# Designing a minibinder against a But2 C-terminal domain protein

A phenylalanine displayed on a helix marks the binding site examined here. It belongs to the Ubiquitin 3 binding protein But2 C-terminal domain-containing protein from Sordariomycetes, and the sequence shown may be one domain of that protein.

Target sequence: MAEPVKVPGHNNATYGPVPKKDQLLHVEFVEMAPSPVPVDQIFFLYLRGVMPPSDKDLGTAKLSITLSVVLPDGQHEDPKTYTVPLCTTAFGDAAHLSIRNATGAYVDHLGGGTNDILVDCAIPSVFLQTGTWTFETVASLDDGTCLFAMSLTQWLEGRLNH

Starting minibinder, 92 residues: MDEEFVKLLVEGIAEGLSGKEVVKKILDLIEERGIDVDLDETEEEMLEIAKKYAPPGFDEEKFRYDYRLLEEVVKYVKKFKNIPFLRALVDN

Co-folded model of the target and the binder:
């Protein structure tokens, strides 16, 4: 695989594992605040992406997050994947994902043209082991089309002792 | 409900479970009983219940630590209302 390509914007993310050329949504930028992401504090992720003209059913979009950690001693477990619909939604009071279209209106799903995806979330340290965490995020359609894919790796301090 | 959590914590201490293993078991119990679980008893009340099950020499400091994990887990389960995501974190 060629060298990782940095995602534009204020972030520490790189494209992949799907090659950038195979990703249908053109990511203009990803802004993360703060970066690096803290534990137990709210952070924001703002992705602007441009969807080219397409006859694909964007309502089938889903977001898969694959999590892994390398512990300080080099040990690791098999990655775990969590998948949800990629739509405007909330996870109780702790996390919210919203999508705005080119006019700034809130919409349920991605559409043609400019999309603004805003996520606010906190990562609770009570569920983490301390280590180097990798979050691989892949957005895709039911037909297997990749919309975007990127990876974030950073040290997180957790409360679950090894 | 509170007594089920106390039994879980006391048994985990006796088995020498790690914090990761304790949190996994707490999530299992919450998933079985529902995410709207409330802890009705204080830390001190929970400890007094624990003493009914525990042998002499029971590690009260470990119990208090695990109880604080329990409080945090219950808090975040209620905030997220999404056990699968939290489980994906702890399974690492």
């Amino acid at each position: 695989m060629a060298e990782p390509v940095k995602v534009p914007g204020h972030n520490n993310a790189t494209y992949g594992p799907v090659p950038k050329k195979d990703q249908l949504l053109h990511v203009e930028f990803v802004e993360m605040a703060p970066s690096p992401v803290p534990v137990d504090q709210i952070f924001f992720l703002y992705l602007r992406g441009v969807m080219p003209p397409s006859d694909k059913d964007l309502g089938t979009a889903k977001l898969s997050i694959t999590l892994s950690v390398v512990l300080p001693d080099g040990q690791h477990e098999d990655p775990k994947t969590y998948t949800v619909p990629l739509c405007t939604t909330a996870f109780g009071d702790a996390a919210h994902l919203s999508i705005r279209n080119a006019t700034g209106a809130y919409v349920d799903h991605l559409g043609g043209g400019t999309n603004d995806i805003l996520v606010d979330c906190a990562i609770p340290s009570v569920f983490l082991q301390t280590g180097t965490w990798t979050f691989e995020t892949v957005a895709s359609l039911d037909d297997g089309t990749c919309l975007f894919a990127m990876s974030l790796t950073q040290w997180l301090e957790g409360r679950l002792n090894h | 409900m509170d007594e089920e959590f106390v039994k879980l914590l006391v048994e985990g201490i006796a088995e020498g479970l790690s914090g990761k293993e304790v949190v996994k078991k707490i999530l299992d119990l919450i998933e079985e009983r529902g995410i709207d679980v409330d802890l009705d008893e204080t830390e001190e009340e929970m400890l007094e219940i624990a003493k009914k099950y525990a042998p002499p020499g029971f590690d009260e400091e470990k119990f208090r630590y695990d109880y604080r994990l329990l409080e945090e887990v219950v808090k975040y389960v209620k905030k997220f209302k999404n056990i699968p995501f939290l489980r994906a974190l702890v399974d690492n």

All structures and outcomes are computed rather than measured, with the effect of each edit inferred from a model of the interface.

In the starting complex, the target's phenylalanine, F127, is surrounded by binder residues V23 and L27 of helix 2, V73 and Y76 of helix 4, and L86, L89 and V90 of helix 5. Helix 2 also reaches target L160, near the end of the chain. Helix 4 runs to the target loop at G92 and D93, while helix 5 lies against the strands that carry target L67 and Y82.

## The loop before helix 5

Trial 1 makes the edit I83→F, which is predicted to improve binding. The isoleucine, in the loop joining binder helices 4 and 5, has no lasting contact with the target. Phenylalanine reaches target Y82, F91 and A95, which suggests that its broad ring suits this largely aromatic patch. Neighboring binder N82 gives up its contacts with target Y82 and F91, including a hydrogen bond, while binder P84 and F85 gain packing against target V84 and C121, respectively. The variant becomes the running best.

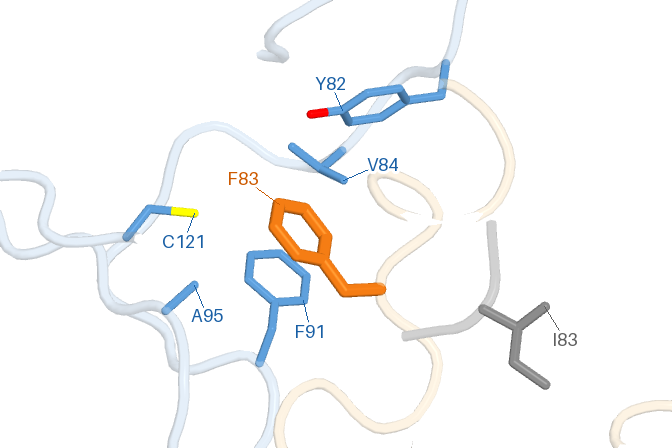
The I83→F edit beside target Y82, F91 and A95, with the old binder laid onto the new pose, the old side chain gray, the new one orange and target residues blue. Each close-up shows one of several predicted models, with close polar atoms joined by dashes; the discussion ignores those that don't recur across predictions.

## The polar edges of the site

Trial 2 adds G19→S, K79→R and V90→L, and computed binding goes up. In helix 2, G19 only grazes target L160, whereas serine packs against it and hydrogen bonds with target N161. Binder S18 and K20 also engage N161, and S18 meets target H162. In helix 4, R79 keeps the lysine's backbone hydrogen bonds to target D93 and A94, adding a salt bridge to the first and packing against the second. L90 preserves the backbone hydrogen bond to target F127.

Either set of new polar contacts could explain the gain, but no edit is tested alone. All three are carried forward with F83 in the running best.

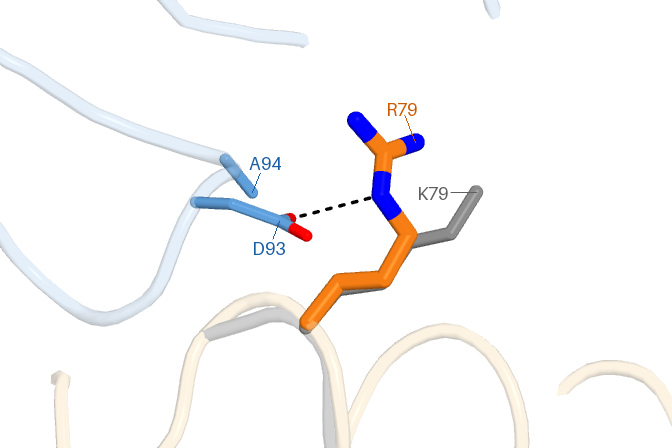
The K79→R edit with target D93 and A94.

In trial 3, K20→E, K81→R and N92→D are predicted to impair binding severely. The binder's terminal N92 hydrogen bonds with target L67 and Q129 and rests against S68, V69 and W133. Aspartate exchanges all this for a salt bridge to target K80. E20 still touches target L160 but loses Q129 and N161, and R81 meets target G92 as the lysine does. The new charge pair appears to be poor compensation for these losses, and the edits are dropped.

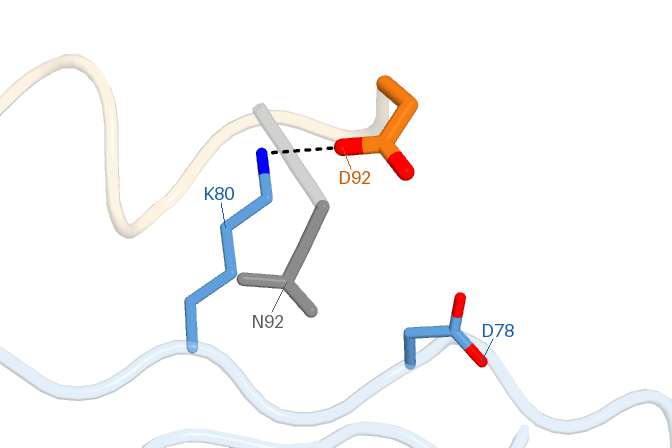
The N92→D edit near target D78 and K80, with the old binder laid onto the new pose.

Trial 4 combines S18→A, S19→K and L90→V, with a strongly negative predicted effect. A18 loses the serine's hold on target N161 and H162, and K19 merely brushes the target's tail, where S19 forms hydrogen bonds. V90 retains the backbone bond to target F127. The contacts thus point toward positions 18 and 19, where small polar residues may let the chains approach closely. The running best keeps both serines and L90.

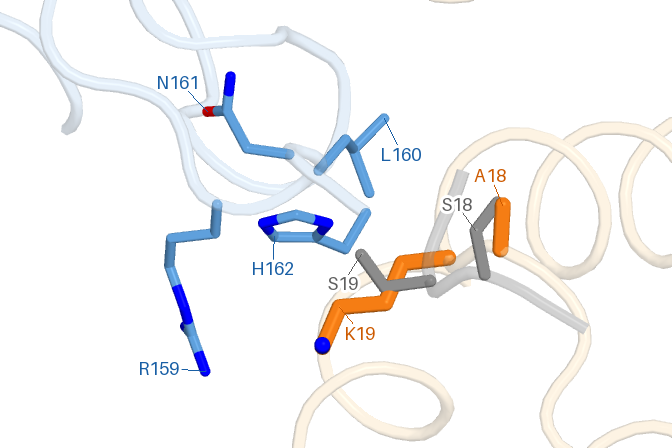
The S19→K and S18→A edits beside target R159, L160, N161 and H162.

With R79→Y, A88→E and N92→D in trial 5, computed binding goes down sharply. Y79 packs against target A94 and A122 but cannot form the salt bridge to D93. E88 keeps target Y82 and loses L67, bringing a charge to a mostly nonpolar surface. D92 again forfeits the asparagine's contacts, this time without gaining a salt bridge. Its presence in two rejected variants makes it suspect, although both contain other edits.

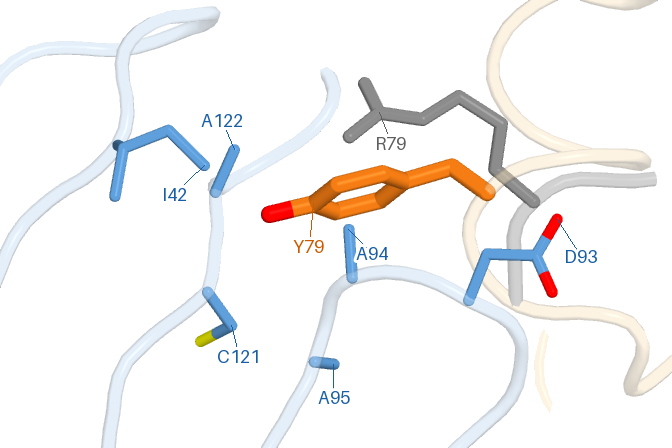
The R79→Y edit among target D93, A94, A95 and A122.

## The hydrophobic surface between Y82 and P124

Trial 6 introduces R79→H, F83→W and F85→W, which are predicted to diminish binding greatly. Histidine replaces the salt bridge to target D93 with a hydrogen bond. W83 retains only target F91. Binder F85 lies against target L67, Y82, C121 and I123, and tryptophan loses L67 and I123. Both enlarged rings therefore reach less of the target, perhaps because their shapes fit poorly. None of the edits is kept.

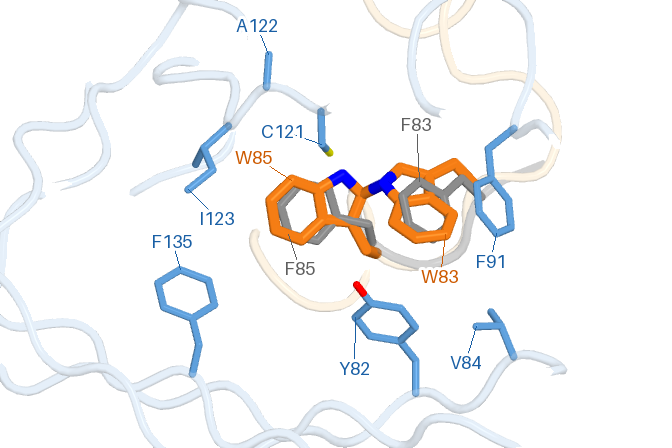
The F85→W and F83→W edits with target Y82, F91, C121 and I123.

Trial 7 tests F85→K alone, and the edit is predicted to be highly deleterious. Lysine loses all of the phenylalanine's packing and only skims target F91. Burying a charge among nonpolar groups is costly, which probably keeps it off this surface. Here the loss can be assigned to a single position, and F85 stays.

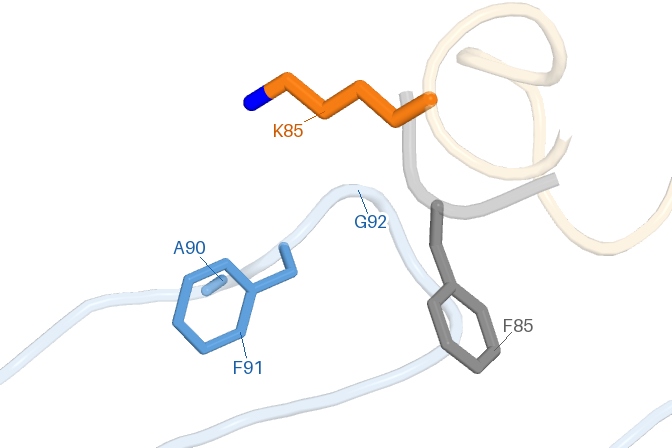
The F85→K edit near target A90, F91 and G92, with the old binder laid onto the new pose.

In trial 8, K20→A, F80→L and L90→R send computed binding far down. Binder F80, in helix 4, spans target A94, A95, C121 and P124. Leucine keeps only A94, although its backbone bonds to target G92. A20 loses target Q129 and N161, and R90 loses the backbone bond to target F127. With separate regions disturbed together, the cause cannot be narrowed to one, and the variant is set aside.

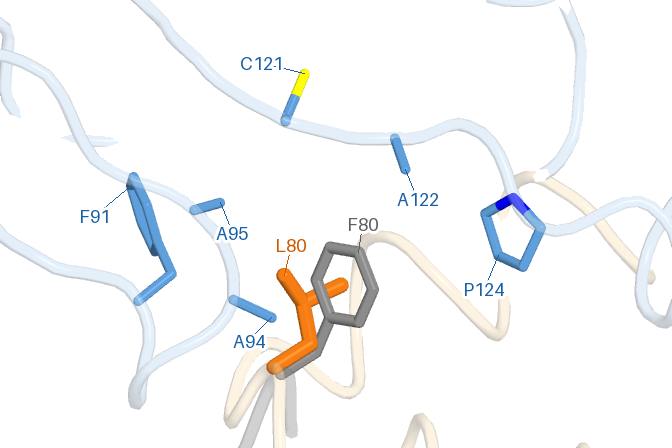
The F80→L edit among target A94, A95, C121 and P124.

Trial 9 makes F85→V, L86→A and A88→V, a combination predicted to be roughly neutral. The binder shifts on the target. V85 leaves the phenylalanine's partners for target F91, V88 trades target L67 for F91 while keeping Y82, and A86 keeps target F127 but loses P124. Binder S19 makes new contacts with target H162. F85 is therefore replaceable in at least one setting, possibly because this face of helix 5 stays nonpolar and can repack. The running best is unchanged.

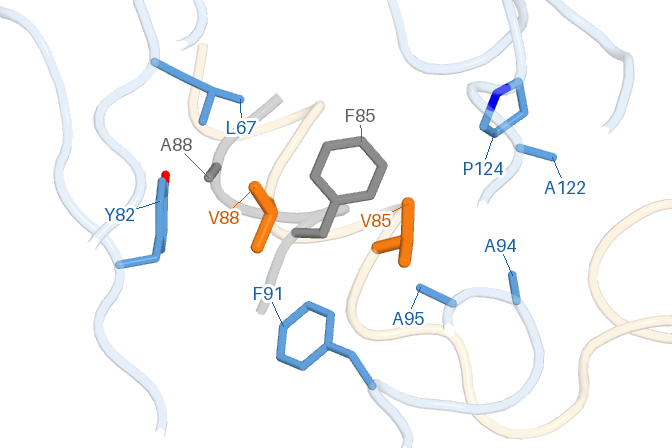
The F85→V and A88→V edits with target L67, Y82 and F91.

Trial 10 applies the reversion F83→I and is predicted to impair binding. Contacts with target Y82, F91 and A95 disappear, and isoleucine again finds no stable partner. This agrees with trial 1: the ring is favored in two sequence backgrounds, and it is retained.

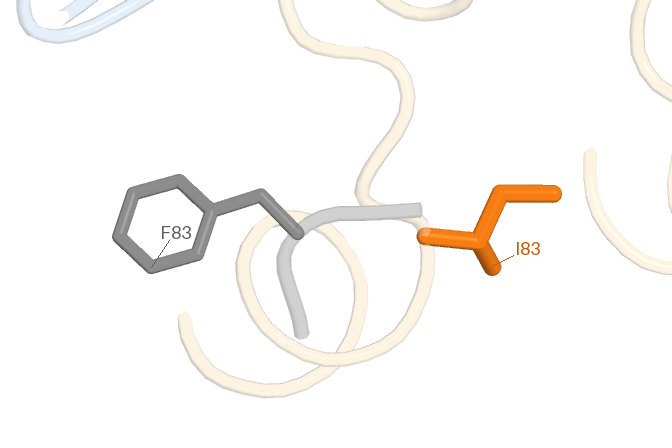
The F83→I edit, with the old binder laid onto the new pose and no target residue close enough to be drawn.

## The contact faces of helices 4 and 5

For L69→F, E72→D and P84→Y in trial 11, the predicted effect is strongly negative. Both edited helix 4 positions still touch target V126, and both gain target R159, F69 by packing and D72 by a salt bridge. Y84 keeps target Y82 but exchanges the proline's contact with V84 for a hydrogen bond to the backbone of T83. These local changes do not readily explain the outcome. Losses elsewhere, including the salt bridge from binder R79 to target D93, may contribute. The edits are discarded.

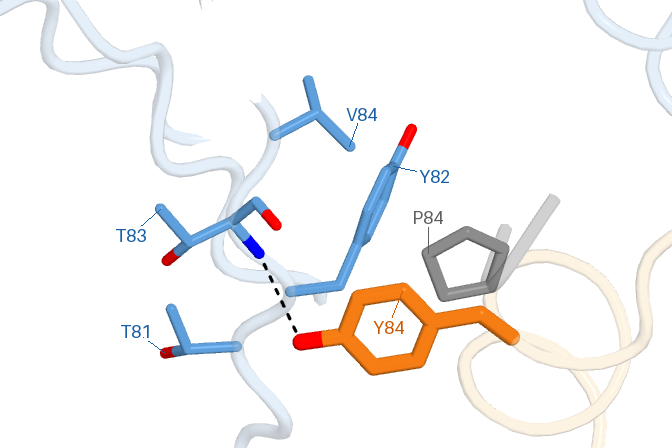
The P84→Y edit beside target T81, Y82, T83 and V84.

Trial 12 brings together R79→H, F85→R and A88→L, and computed binding goes down steeply. The complex is too uncertain for new contacts to be assigned. From the old contacts, one can infer that arginine puts a charge against the surface that disfavors lysine in trial 7, while histidine may give up the salt bridge to target D93. The role of L88 is unresolved, and the running best stands.

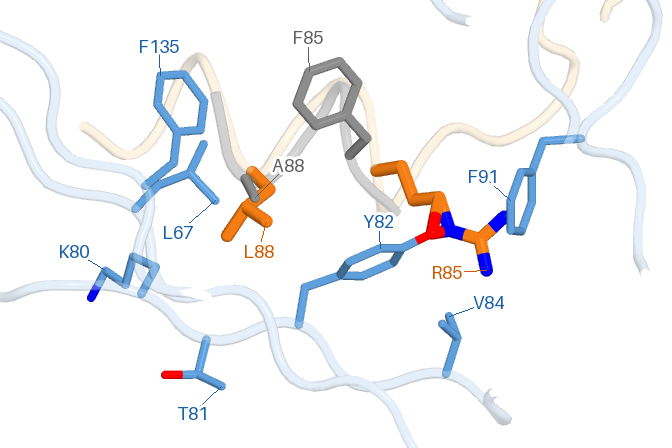
The F85→R and A88→L edits with target L67, Y82, V84 and F91.

The single edit of trial 13, F80→W, is predicted to diminish binding greatly. Tryptophan holds target A94 and A95 but loses C121 and P124, both of which are also lost with the smaller leucine in trial 8. The position seems to depend on the shape of phenylalanine as well as its hydrophobicity, and F80 remains.

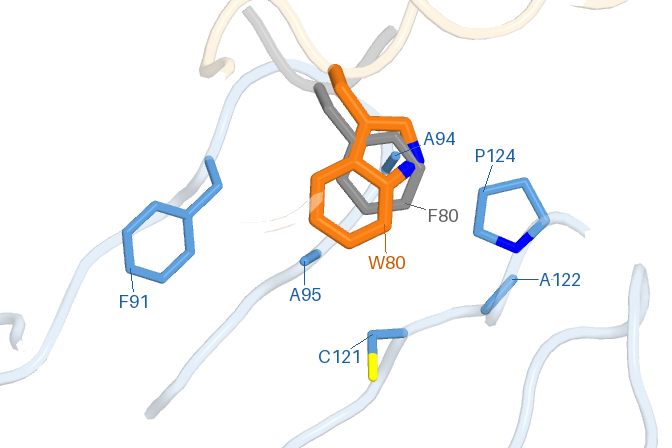
The F80→W edit among target A94, A95, C121 and P124.

Trial 14 makes K20→E, F85→Y and L89→Y, which are predicted to be highly deleterious. No reliable binding arrangement emerges, so any explanation is tentative. In the running best, binder L89 nestles among target L67, I123, F127 and W133. Tyrosines at 85 and 89 might crowd this region or bury unpaired hydroxyl groups, and E20 also features in the unfavorable trial 3. Nothing is carried forward.

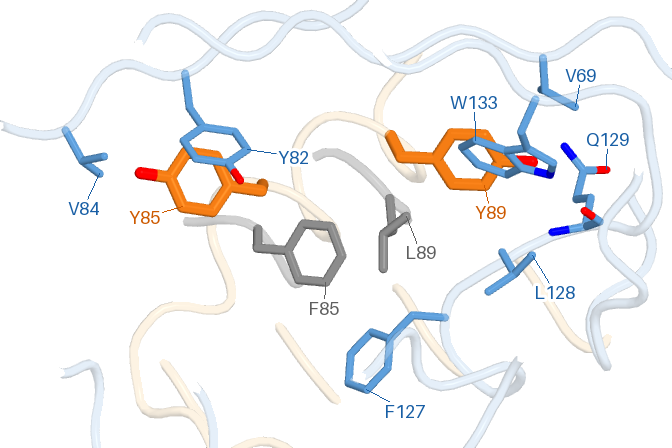
The L89→Y and F85→Y edits near target Y82, F127 and W133, with the variant laid onto the earlier design's pose.

In trial 15, V73→F, F85→Q and L90→I are predicted to impair binding severely. F73 keeps target F127 but loses V126. Q85 retains only target Y82, and I90 packs against target F127 without the leucine's backbone hydrogen bond. A polar residue at 85 is a plausible cause, though each edit removes something. The variant is rejected.

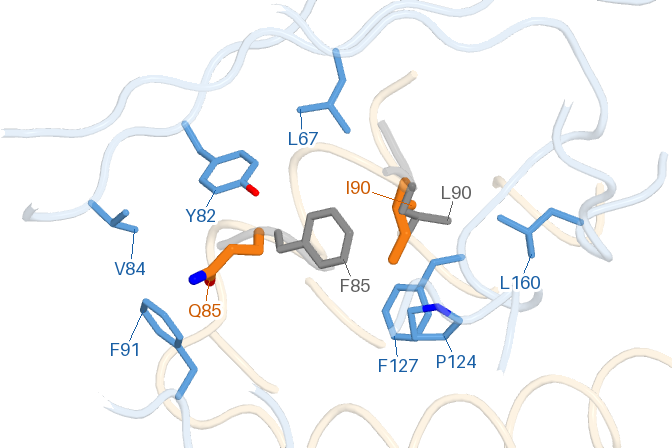
The F85→Q and L90→I edits with target L67, Y82 and F127.

Trial 16 combines V23→I, L89→R and N92→L, and computed binding goes far down. The binder cannot be placed with confidence. Isoleucine is a modest change beside target L160, but arginine would bring a charge into the nonpolar surroundings of binder L89, and leucine lacks the hydrogen-bonding amide of N92. The latter two edits are the likelier causes, and all three are dropped.

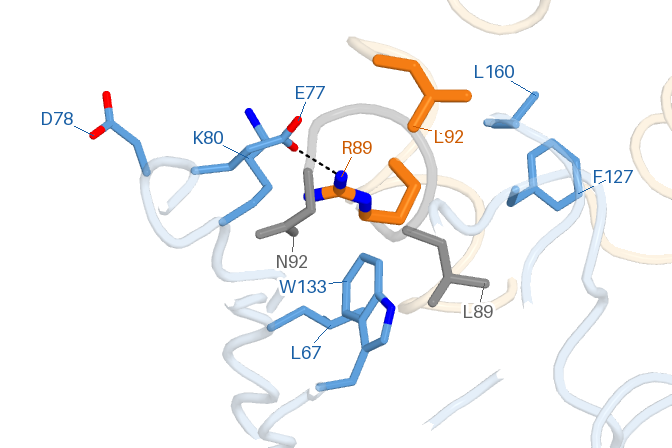
The L89→R and N92→L edits with target L67, K80, F127 and W133.

Trial 17 tests L86→Y alone, with a negative predicted effect. Tyrosine preserves the leucine's packing against target P124 and F127 and adds a hydrogen bond to the backbone of A122, so the local contacts do not account for the decline. Farther away, binder S18 and S19 lose hydrogen bonds to target N161. Those bonds also vanish in the neutral trial 9, however, so their loss is an incomplete explanation. L86 is kept.

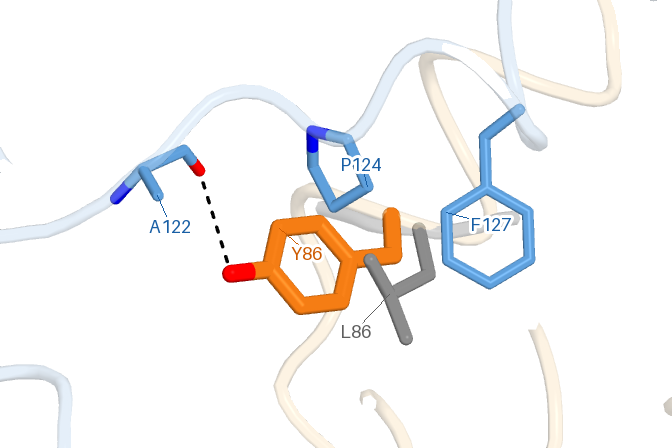
The L86→Y edit beside target A122, P124 and F127.

In trial 18, L27→T, F85→P and D91→A are predicted to diminish binding greatly. Position 27 has only a glancing contact with target F127 before and after, and A91 loses most of the aspartate's contact with target K80. P85 touches target I65 in place of the phenylalanine's partners, and binder F80 loses target C121. Lost packing at 85, perhaps with a distortion of helix 5 by proline, is the likeliest cause. The running best does not change.

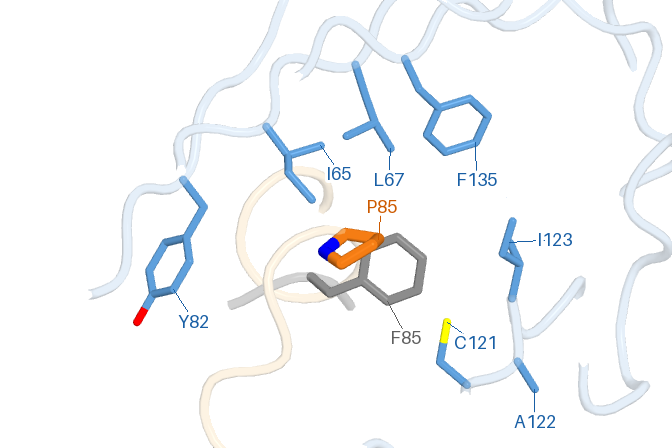
The F85→P edit among target I65, L67, Y82, C121 and I123.

## The whole interface

The best design overall is that of trial 2, carrying G19→S, K79→R, I83→F and V90→L. Its interface is modelled with confidence, and its predicted binding is far better than that of the starting design.

Final sequence: MDEEFVKLLVEGIAEGLSSKEVVKKILDLIEERGIDVDLDETEEEMLEIAKKYAPPGFDEEKFRYDYRLLEEVVKYVKRFKNFPFLRALLDN

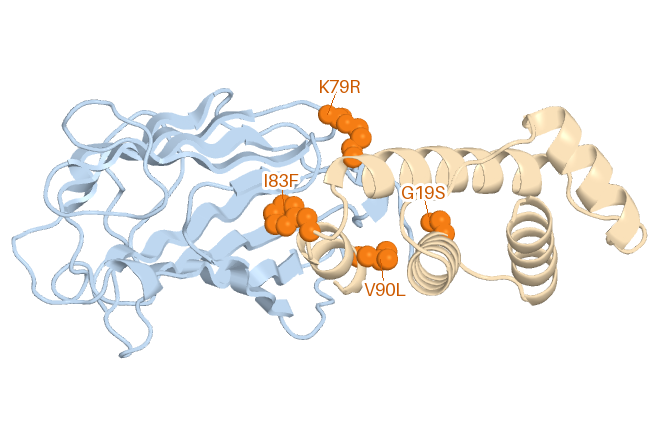
The whole final complex, with the target pale blue, the binder pale orange and the side chains that differ from the start as orange spheres.

The predictions favor a closely fitted hydrophobic center. Single edits support phenylalanine at binder position 80 against target A94, A95, C121 and P124, at 83 against target Y82, F91 and A95, and at 85 against target L67, Y82, C121 and I123. They also favor leucine over tyrosine at 86. Binder V73, Y76 and L89 complete the packing around target F127, to which L90 makes a backbone hydrogen bond.

At the edges, the predictions favor polar binder residues: S18, S19 and K20 along the target's tail, R79 opposite target D93, and N92 between target L67 and Q129. These preferences are less certain because they rest on combined edits.

The changes to avoid, on the same computed evidence, are charged or polar residues at 85 and tryptophan at 80, and probably also tryptophan at 83 or 85, proline at 85, arginine or tyrosine at 89, and aspartate at 92. A different nonpolar arrangement of helix 5 can be tolerated, but added bulk or an extra hydrogen bond does not by itself improve predicted binding.